The target is the LtfC/p132/Gp6 beta-sandwich domain-containing protein from unclassified Caudoviricetes.

Target sequence: MKVSRAVTLGRRAGRLNLELETGAQFVDALQLQAGPNDPEGVTEGTPLDWPDGTESWIVVTNKASRAEQRWDSIILQSWMRWQVQSDLVDLVSREAWAELWIKYDGAEPILWAEGPVSWT

Starting minibinder: MQIIDFNFSKLSEEELEKLIKEAEEKGESNMYISALQNGLLILKQTGISPFYLRFVFPNSKIKVEIQ

Predicted structure:
Amino acid sequence: MKVSRAVTLGRRAGRLNLELETGAQFVDALQLQAGPNDPEGVTEGTPLDWPDGTESWIVVTNKASRAEQRWDSIILQSWMRWQVQSDLVDLVSREAWAELWIKYDGAEPILWAEGPVSWT
Amino acid sequence: MQIIDFNFSKLSEEELEKLIKEAEEKGESNMYISALQNGLLILKQTGISPFYLRFVFPNSKIKVEIQ
């Protein structure tokens, strides 16, 4: 990301769309990597370990019932992974809101992105 | 596959802490603040100051964009 005029306007959470499929488990991941142009010689795309103590989770809230689920990631090395069984996915209503939270050790949890669930 | 890059100068712990505080006071995006916090911990834990951090979402079921 470039630091630009858009960044200077400041927004809280990023925009999220969480794609779910009826009858299927939810499987997705986030990998941390080195970016381009590291003058110390770390090659772009090299996996980087998430800092020790990092946690991340997704909260999905059904609009009508207000029922809420929390889906924790498994964090291992560079990977942050979710695998959520279909019986839990199927409890999410057609209209639902999703939040992606990240917490670094020693800091407060931060709402990284939020937005609607969509269905395939 | 979705990729989000955050670009930093090579910064000391003190400089990163200052940027985080300034970003919080200005109400900068949570994604940017999170990237600074990540970079600060990587530096503290490894001694390596990342110039760029890349977040990769390989399956695109978690779709994000900076506002």

All structures and outcomes here are computed rather than measured, with each effect judged by comparing modelled interfaces.

What does the replacement P50L do in a loop of the binder? Predicted affinity is higher than for the starting design. Proline has no steady partner, whereas leucine rests against the target's L48, a hydrophobic contact that probably accounts for the gain. This mutant becomes the current lead.

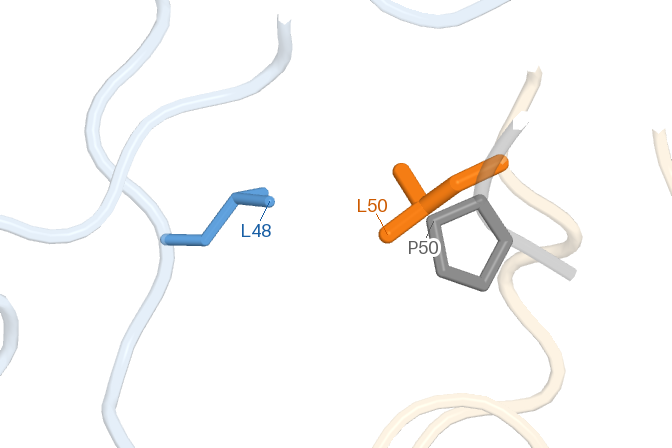
P50L beside the target's L48, with the old side chain gray, the new one orange and target residues blue. The close-ups each come from a single predicted structure, whose polar contacts are dashed; some don't hold up in repeat predictions, and the text doesn't count them.

How does the binder respond to Y52I, L53S and I62Y together? It scores far below the current lead, and its pose shifts. Isoleucine at 52 keeps the backbone hydrogen bond to the target's G35, but serine at 53 gives up the target's L32. Tyrosine only grazes the target's F26 and D28, where isoleucine nestled against both and W82. Lost hydrophobic packing on two strands is a likely cause.

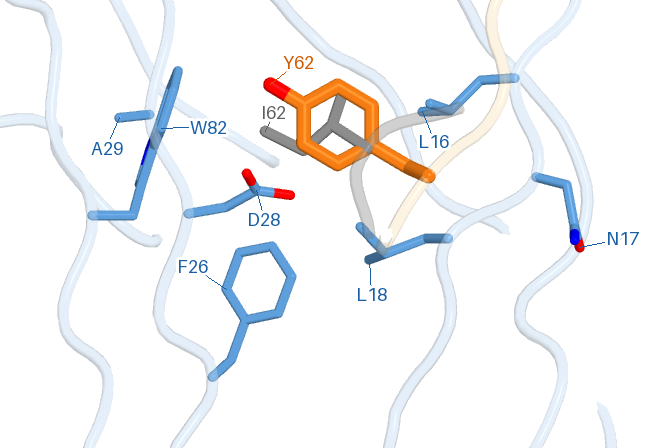
I62Y near the target's F26, D28 and W82.

What happens with L41D in the binder's second helix and F57N in its second strand? Predicted affinity is much lower, and the mutant cannot be placed reliably on the target. Leucine lay against the target's P51 and Y104, and phenylalanine against its L30 and W112. Small polar side chains probably suit these greasy surfaces poorly, though their separate effects are unknown.

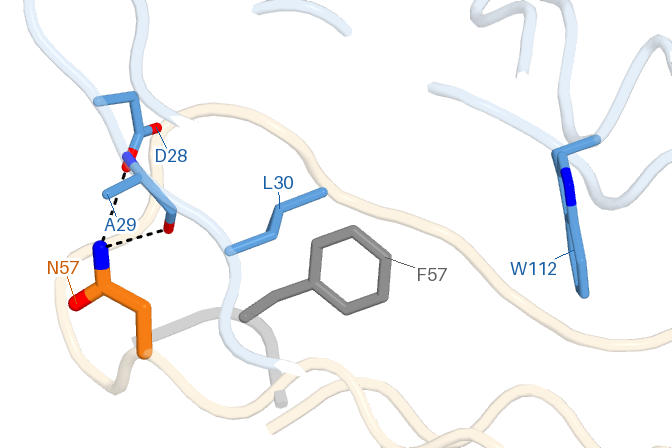
F57N with the target's L30 and W112.

What comes of pairing Q45E in the second helix with S60G in a loop? The mutant scores above the current lead. Glutamate keeps glutamine's contacts with the target's P51 and D52, including a hydrogen bond to the D52 backbone, despite bringing like charges together. Glycine, like serine, hardly meets the target, although the neighboring binder residue N59 now leans on the target's D28. The contacts offer no clear explanation, and both replacements are carried forward.

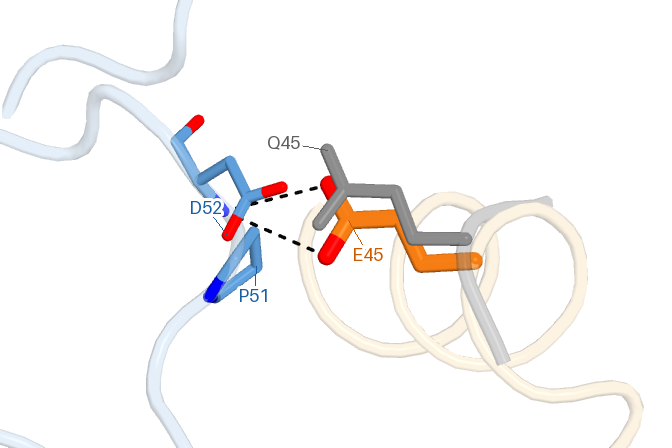
Q45E beside the target's P51 and D52.

Do L19K and M31I, one in each binder helix, make a difference? Predicted affinity is essentially unchanged. Position 19 has no lasting target contact either way, and isoleucine at 31 meets the target's W112 as methionine did, suggesting that either hydrophobic side chain serves. Neither replacement is kept.

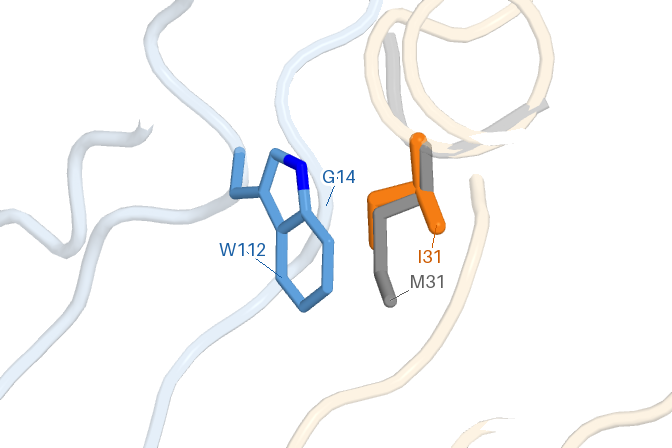
M31I with the target's G14 and W112.

How do E45D, N59E and V64I fare? Together they score below the current lead. The shorter aspartate at 45 loses hold of the target's P51 and D52. Glutamate in the loop at 59 sets another acid beside the target's D28, while isoleucine in the third strand retains valine's contact with the target's A113. Lost reach at 45 and charge repulsion at 59 are both plausible causes.

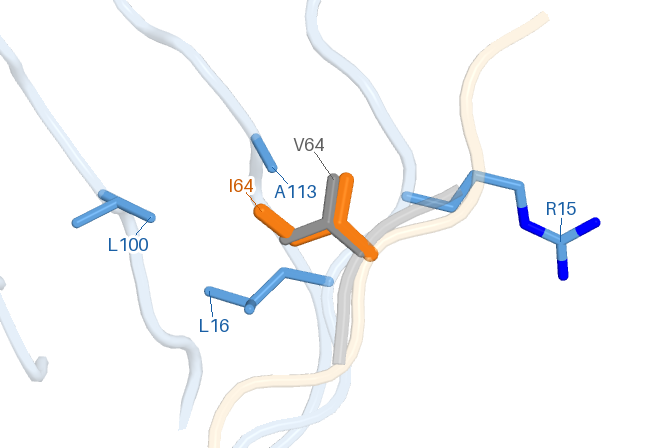
V64I near the target's L16, L100 and A113.

What follows from the loop replacements G27E, F51R and K61V? Predicted affinity is lower. Glutamate reaches the target's G10, and arginine trades phenylalanine's packing against the target's D38 for a salt bridge. Valine preserves the backbone hydrogen bonds at 61 but cannot form lysine's salt bridge with the target's E19. The new contacts apparently fail to offset what is lost.

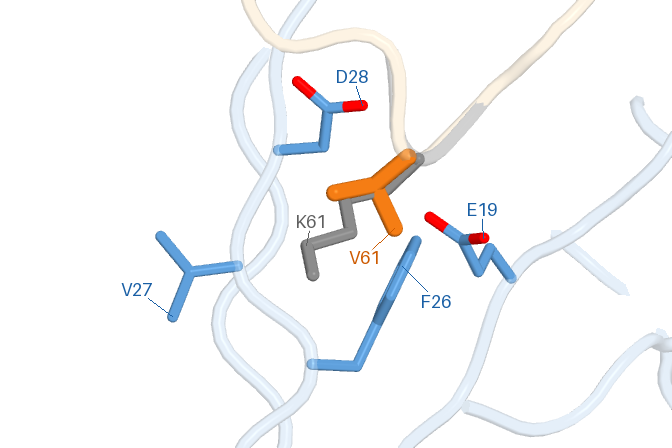
K61V with the target's E19, F26 and D28.

Where do I42M and K63W leave the binder? They put it below the current lead in predicted affinity. Helix position 42 makes only glancing contact with either side chain. In the third strand, tryptophan keeps the backbone hydrogen bond to the target's N17 and also lies against that residue. These local changes do not explain the drop, though the binder's I48 and F51 each lose a contact elsewhere.

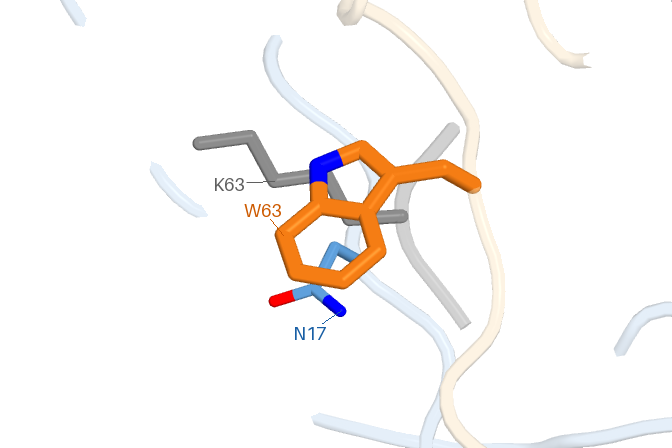
K63W beside the target's N17.

What is the effect of combining S29Y, L41F and F55I? The mutant scores well below the current lead. Tyrosine in the loop at 29 gains the target's E108 and I110, but the binder's adjacent N30 loses its backbone hydrogen bond to the target's R12 and its contacts with A13 and I110. Phenylalanine at 41 keeps leucine's partners. Isoleucine in the second strand still meets the target's L30, L32 and W50 but misses W112. The disturbed N30 and the smaller side chain at 55 may both contribute.

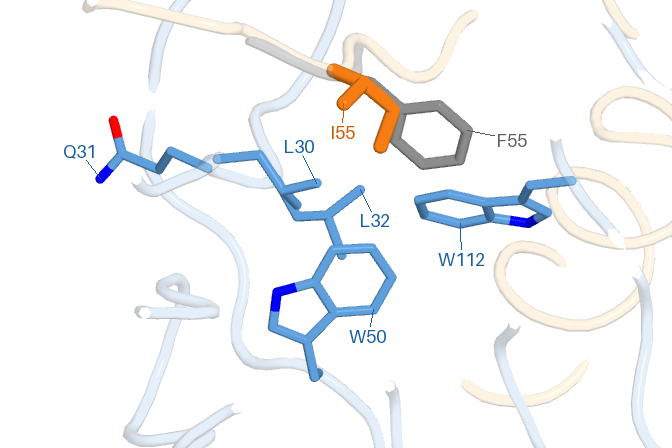
F55I among the target's L30, L32, W50 and W112.

How does a mutant carrying S34L, L53H and E65D compare? Its predicted affinity is far lower. Leucine in the second helix exchanges serine's hydrogen bonds to the target's Y104 and W112 for nonpolar contact with those residues and I102. Histidine brings a polar ring against the target's L32, and aspartate keeps the backbone pairing with the target's R15. The binder's N38 and E45 also lose the target's P51, so the helix may sit less well, but no single replacement can be blamed.

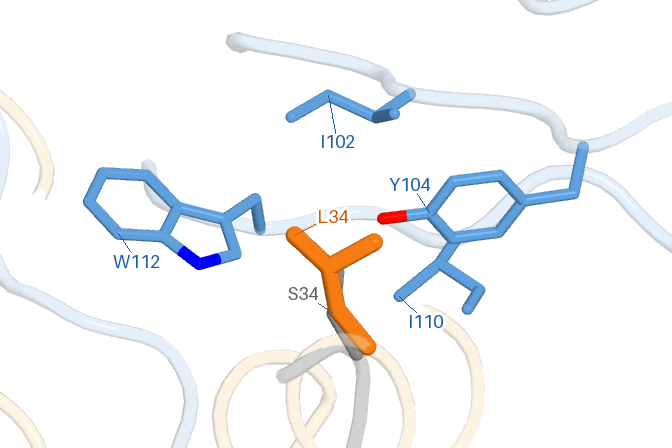
S34L with the target's I102, Y104, I110 and W112.

What about L41I with F55R? This pair scores far below the current lead and yields no dependable binding arrangement. Isoleucine keeps position 41 hydrophobic, but arginine puts a charge where phenylalanine sat among the target's L30, L32, W50 and W112. The cost of burying that charge is the likelier cause.

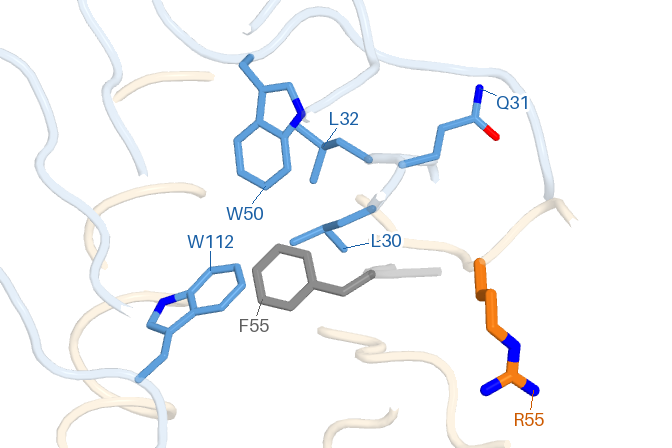
F55R laid onto the earlier design's pose, among the target's L30, L32, W50 and W112.

What do L53F and P58R bring to the second strand and the loop after it? Predicted affinity ends up much lower. Phenylalanine contacts the target's L48 in place of L32. Arginine retains proline's contacts with the target's A29 and W79 and adds a backbone hydrogen bond to A29, which proline cannot donate. Every mutant that alters L53 fares badly, hinting that leucine's fit matters, although it is never changed alone.

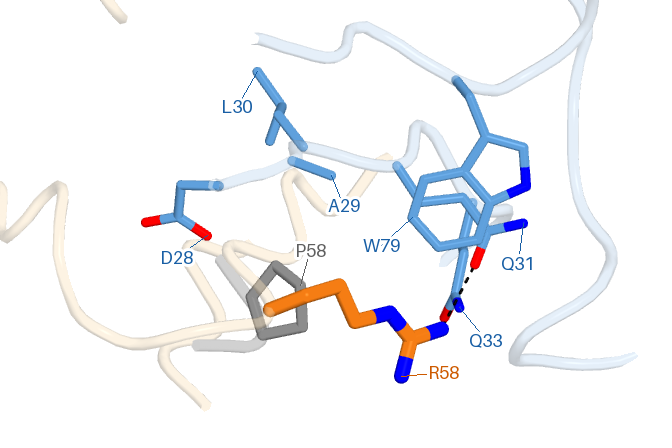
P58R near the target's A29 and W79.

How does L41F perform alongside the loop replacement I48F? The mutant scores below the current lead. At 41, phenylalanine adds the target's A107 to P51 and Y104, but at 48 it loses isoleucine's contact with the target's V42. Extra bulk seems to bring no net benefit here.

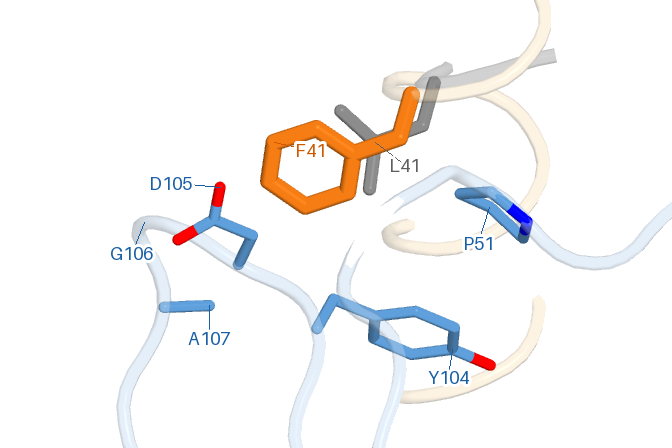
L41F with the target's P51, Y104 and A107, in the mutant carrying I48F.

And if L41F is paired with V56A? Predicted affinity is again lower. Alanine in the second strand preserves the backbone hydrogen bond to the target's Q31 and the contact with Q33. Phenylalanine again reaches the target's A107, while the binder's S34 loses the target's W112. All the L41F mutants trail the current lead, so the ring may fit less well than leucine, though its companions could share the blame.

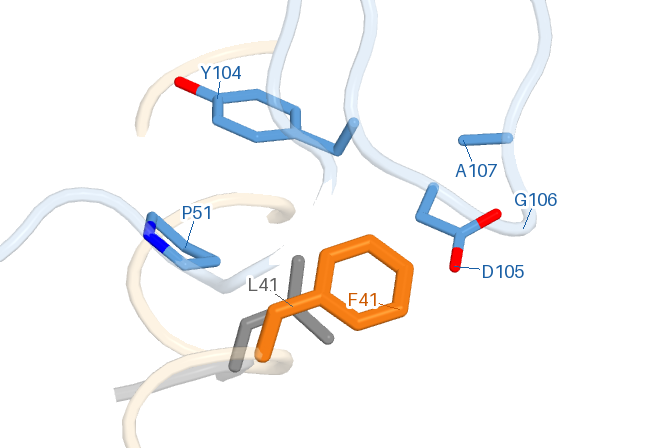
L41F with the target's P51, Y104 and A107, in the mutant carrying V56A.

What results from L16Y, N38T and F57M? Predicted affinity is higher than for the current lead. Position 16, in the first helix, stays clear of the target. In the second helix, threonine keeps asparagine's contact with the target's P51, trades W50 for L32 and hydrogen bonds to Y104. Methionine takes over phenylalanine's contact with the target's L30. Threonine's mix of methyl and hydroxyl plausibly suits this partly polar site, but the gain belongs to the set, and all three replacements are carried forward.

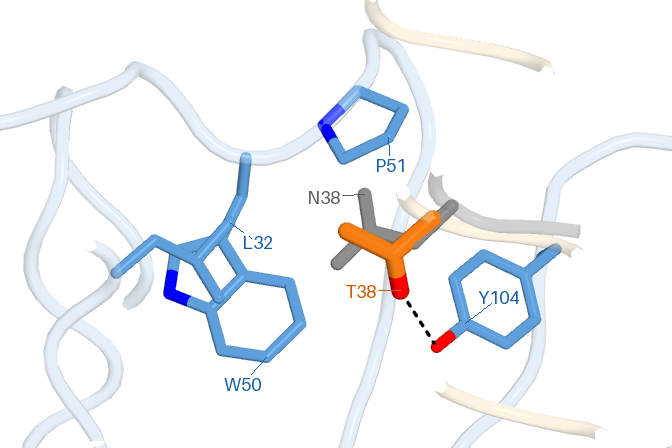
N38T among the target's L32, W50, P51 and Y104.

How does S34L behave when combined with V56Q? The mutant scores about level with the current lead. Leucine gives up serine's hydrogen bonds to the target's Y104 but lies against I102, Y104, I110 and W112. Glutamine keeps the backbone pairing at 56 and adds a hydrogen bond to the target's Q33. Gains and losses may cancel, suggesting that S34L is tolerable in this setting. Neither replacement is adopted.

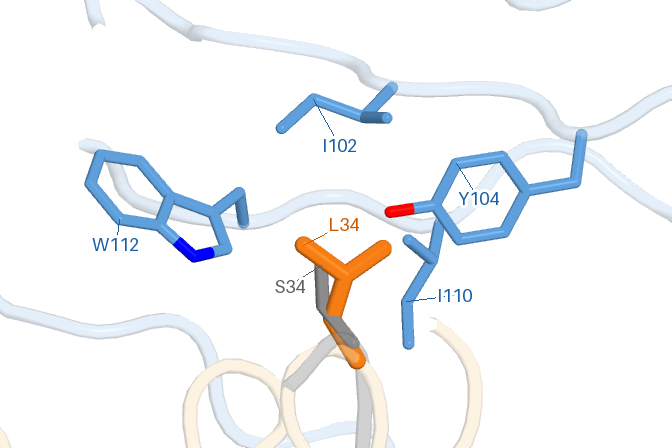
S34L against the target's I102, Y104, I110 and W112.

What do E24W and G27S do at the end of the first helix and in the following loop? Predicted affinity stays about the same. Tryptophan reaches the target's I110, where glutamate had no steady contact, and serine, like glycine, only brushes the target's R12. The added contact appears to count for little, and the current lead stands.

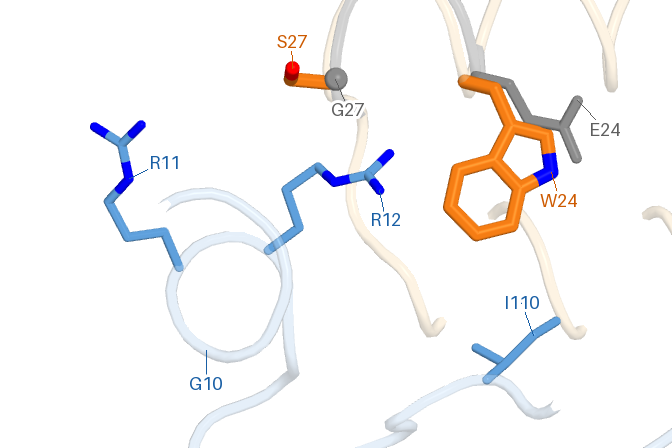
E24W and G27S near the target's G10, R11, R12 and I110.

The best design overall carries L16Y, N38T, Q45E, P50L, F57M and S60G, and its predicted affinity is far higher than at the start.

Final sequence: MQIIDFNFSKLSEEEYEKLIKEAEEKGESNMYISALQTGLLILKETGISLFYLRFVMPNGKIKVEIQ

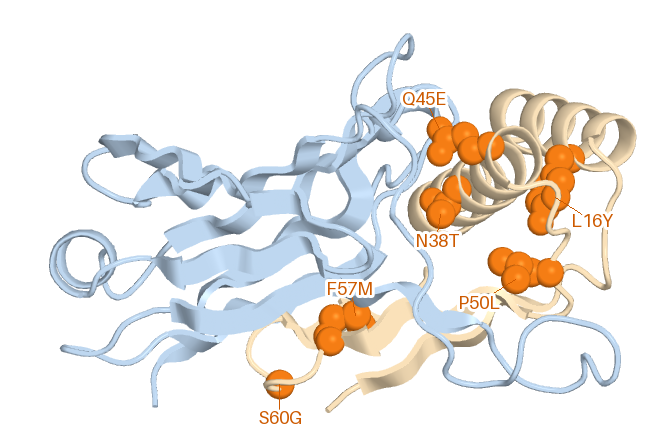
The whole final complex, with the target pale blue, the binder pale orange and side chains that differ from the start as orange spheres.

The predictions favor a binder whose strands pair with two target segments: binder positions 52, 54 and 56 with the target's G35, Q33 and Q31, and 61, 63 and 65 with its E19, N17 and R15. Between these segments they favor hydrophobic side chains: phenylalanine at 55 against the target's L32 and W50, methionine or phenylalanine at 57 against L30, and isoleucine at 62 against F26 and W82. Leucine is preferred at 53 and at 50, where it covers the target's L48 and gives the only gain traceable to a single replacement.

In the binder's second helix, the predictions favor N30 bonded to the target's R12 backbone, a hydrophobic residue at 31 against W112, threonine at 38 and leucine at 41 beside P51 and Y104, and a side chain at 45 long enough to reach D52. The binder's R54 and K61 supply salt bridges to the target's E44 and E19. Judging from mutants with several replacements, the things to avoid are charged or strongly polar residues at 41, 53, 55 and 57, aromatic rings at 41, 48, 53 and 62, and shorter side chains at 45 and 55.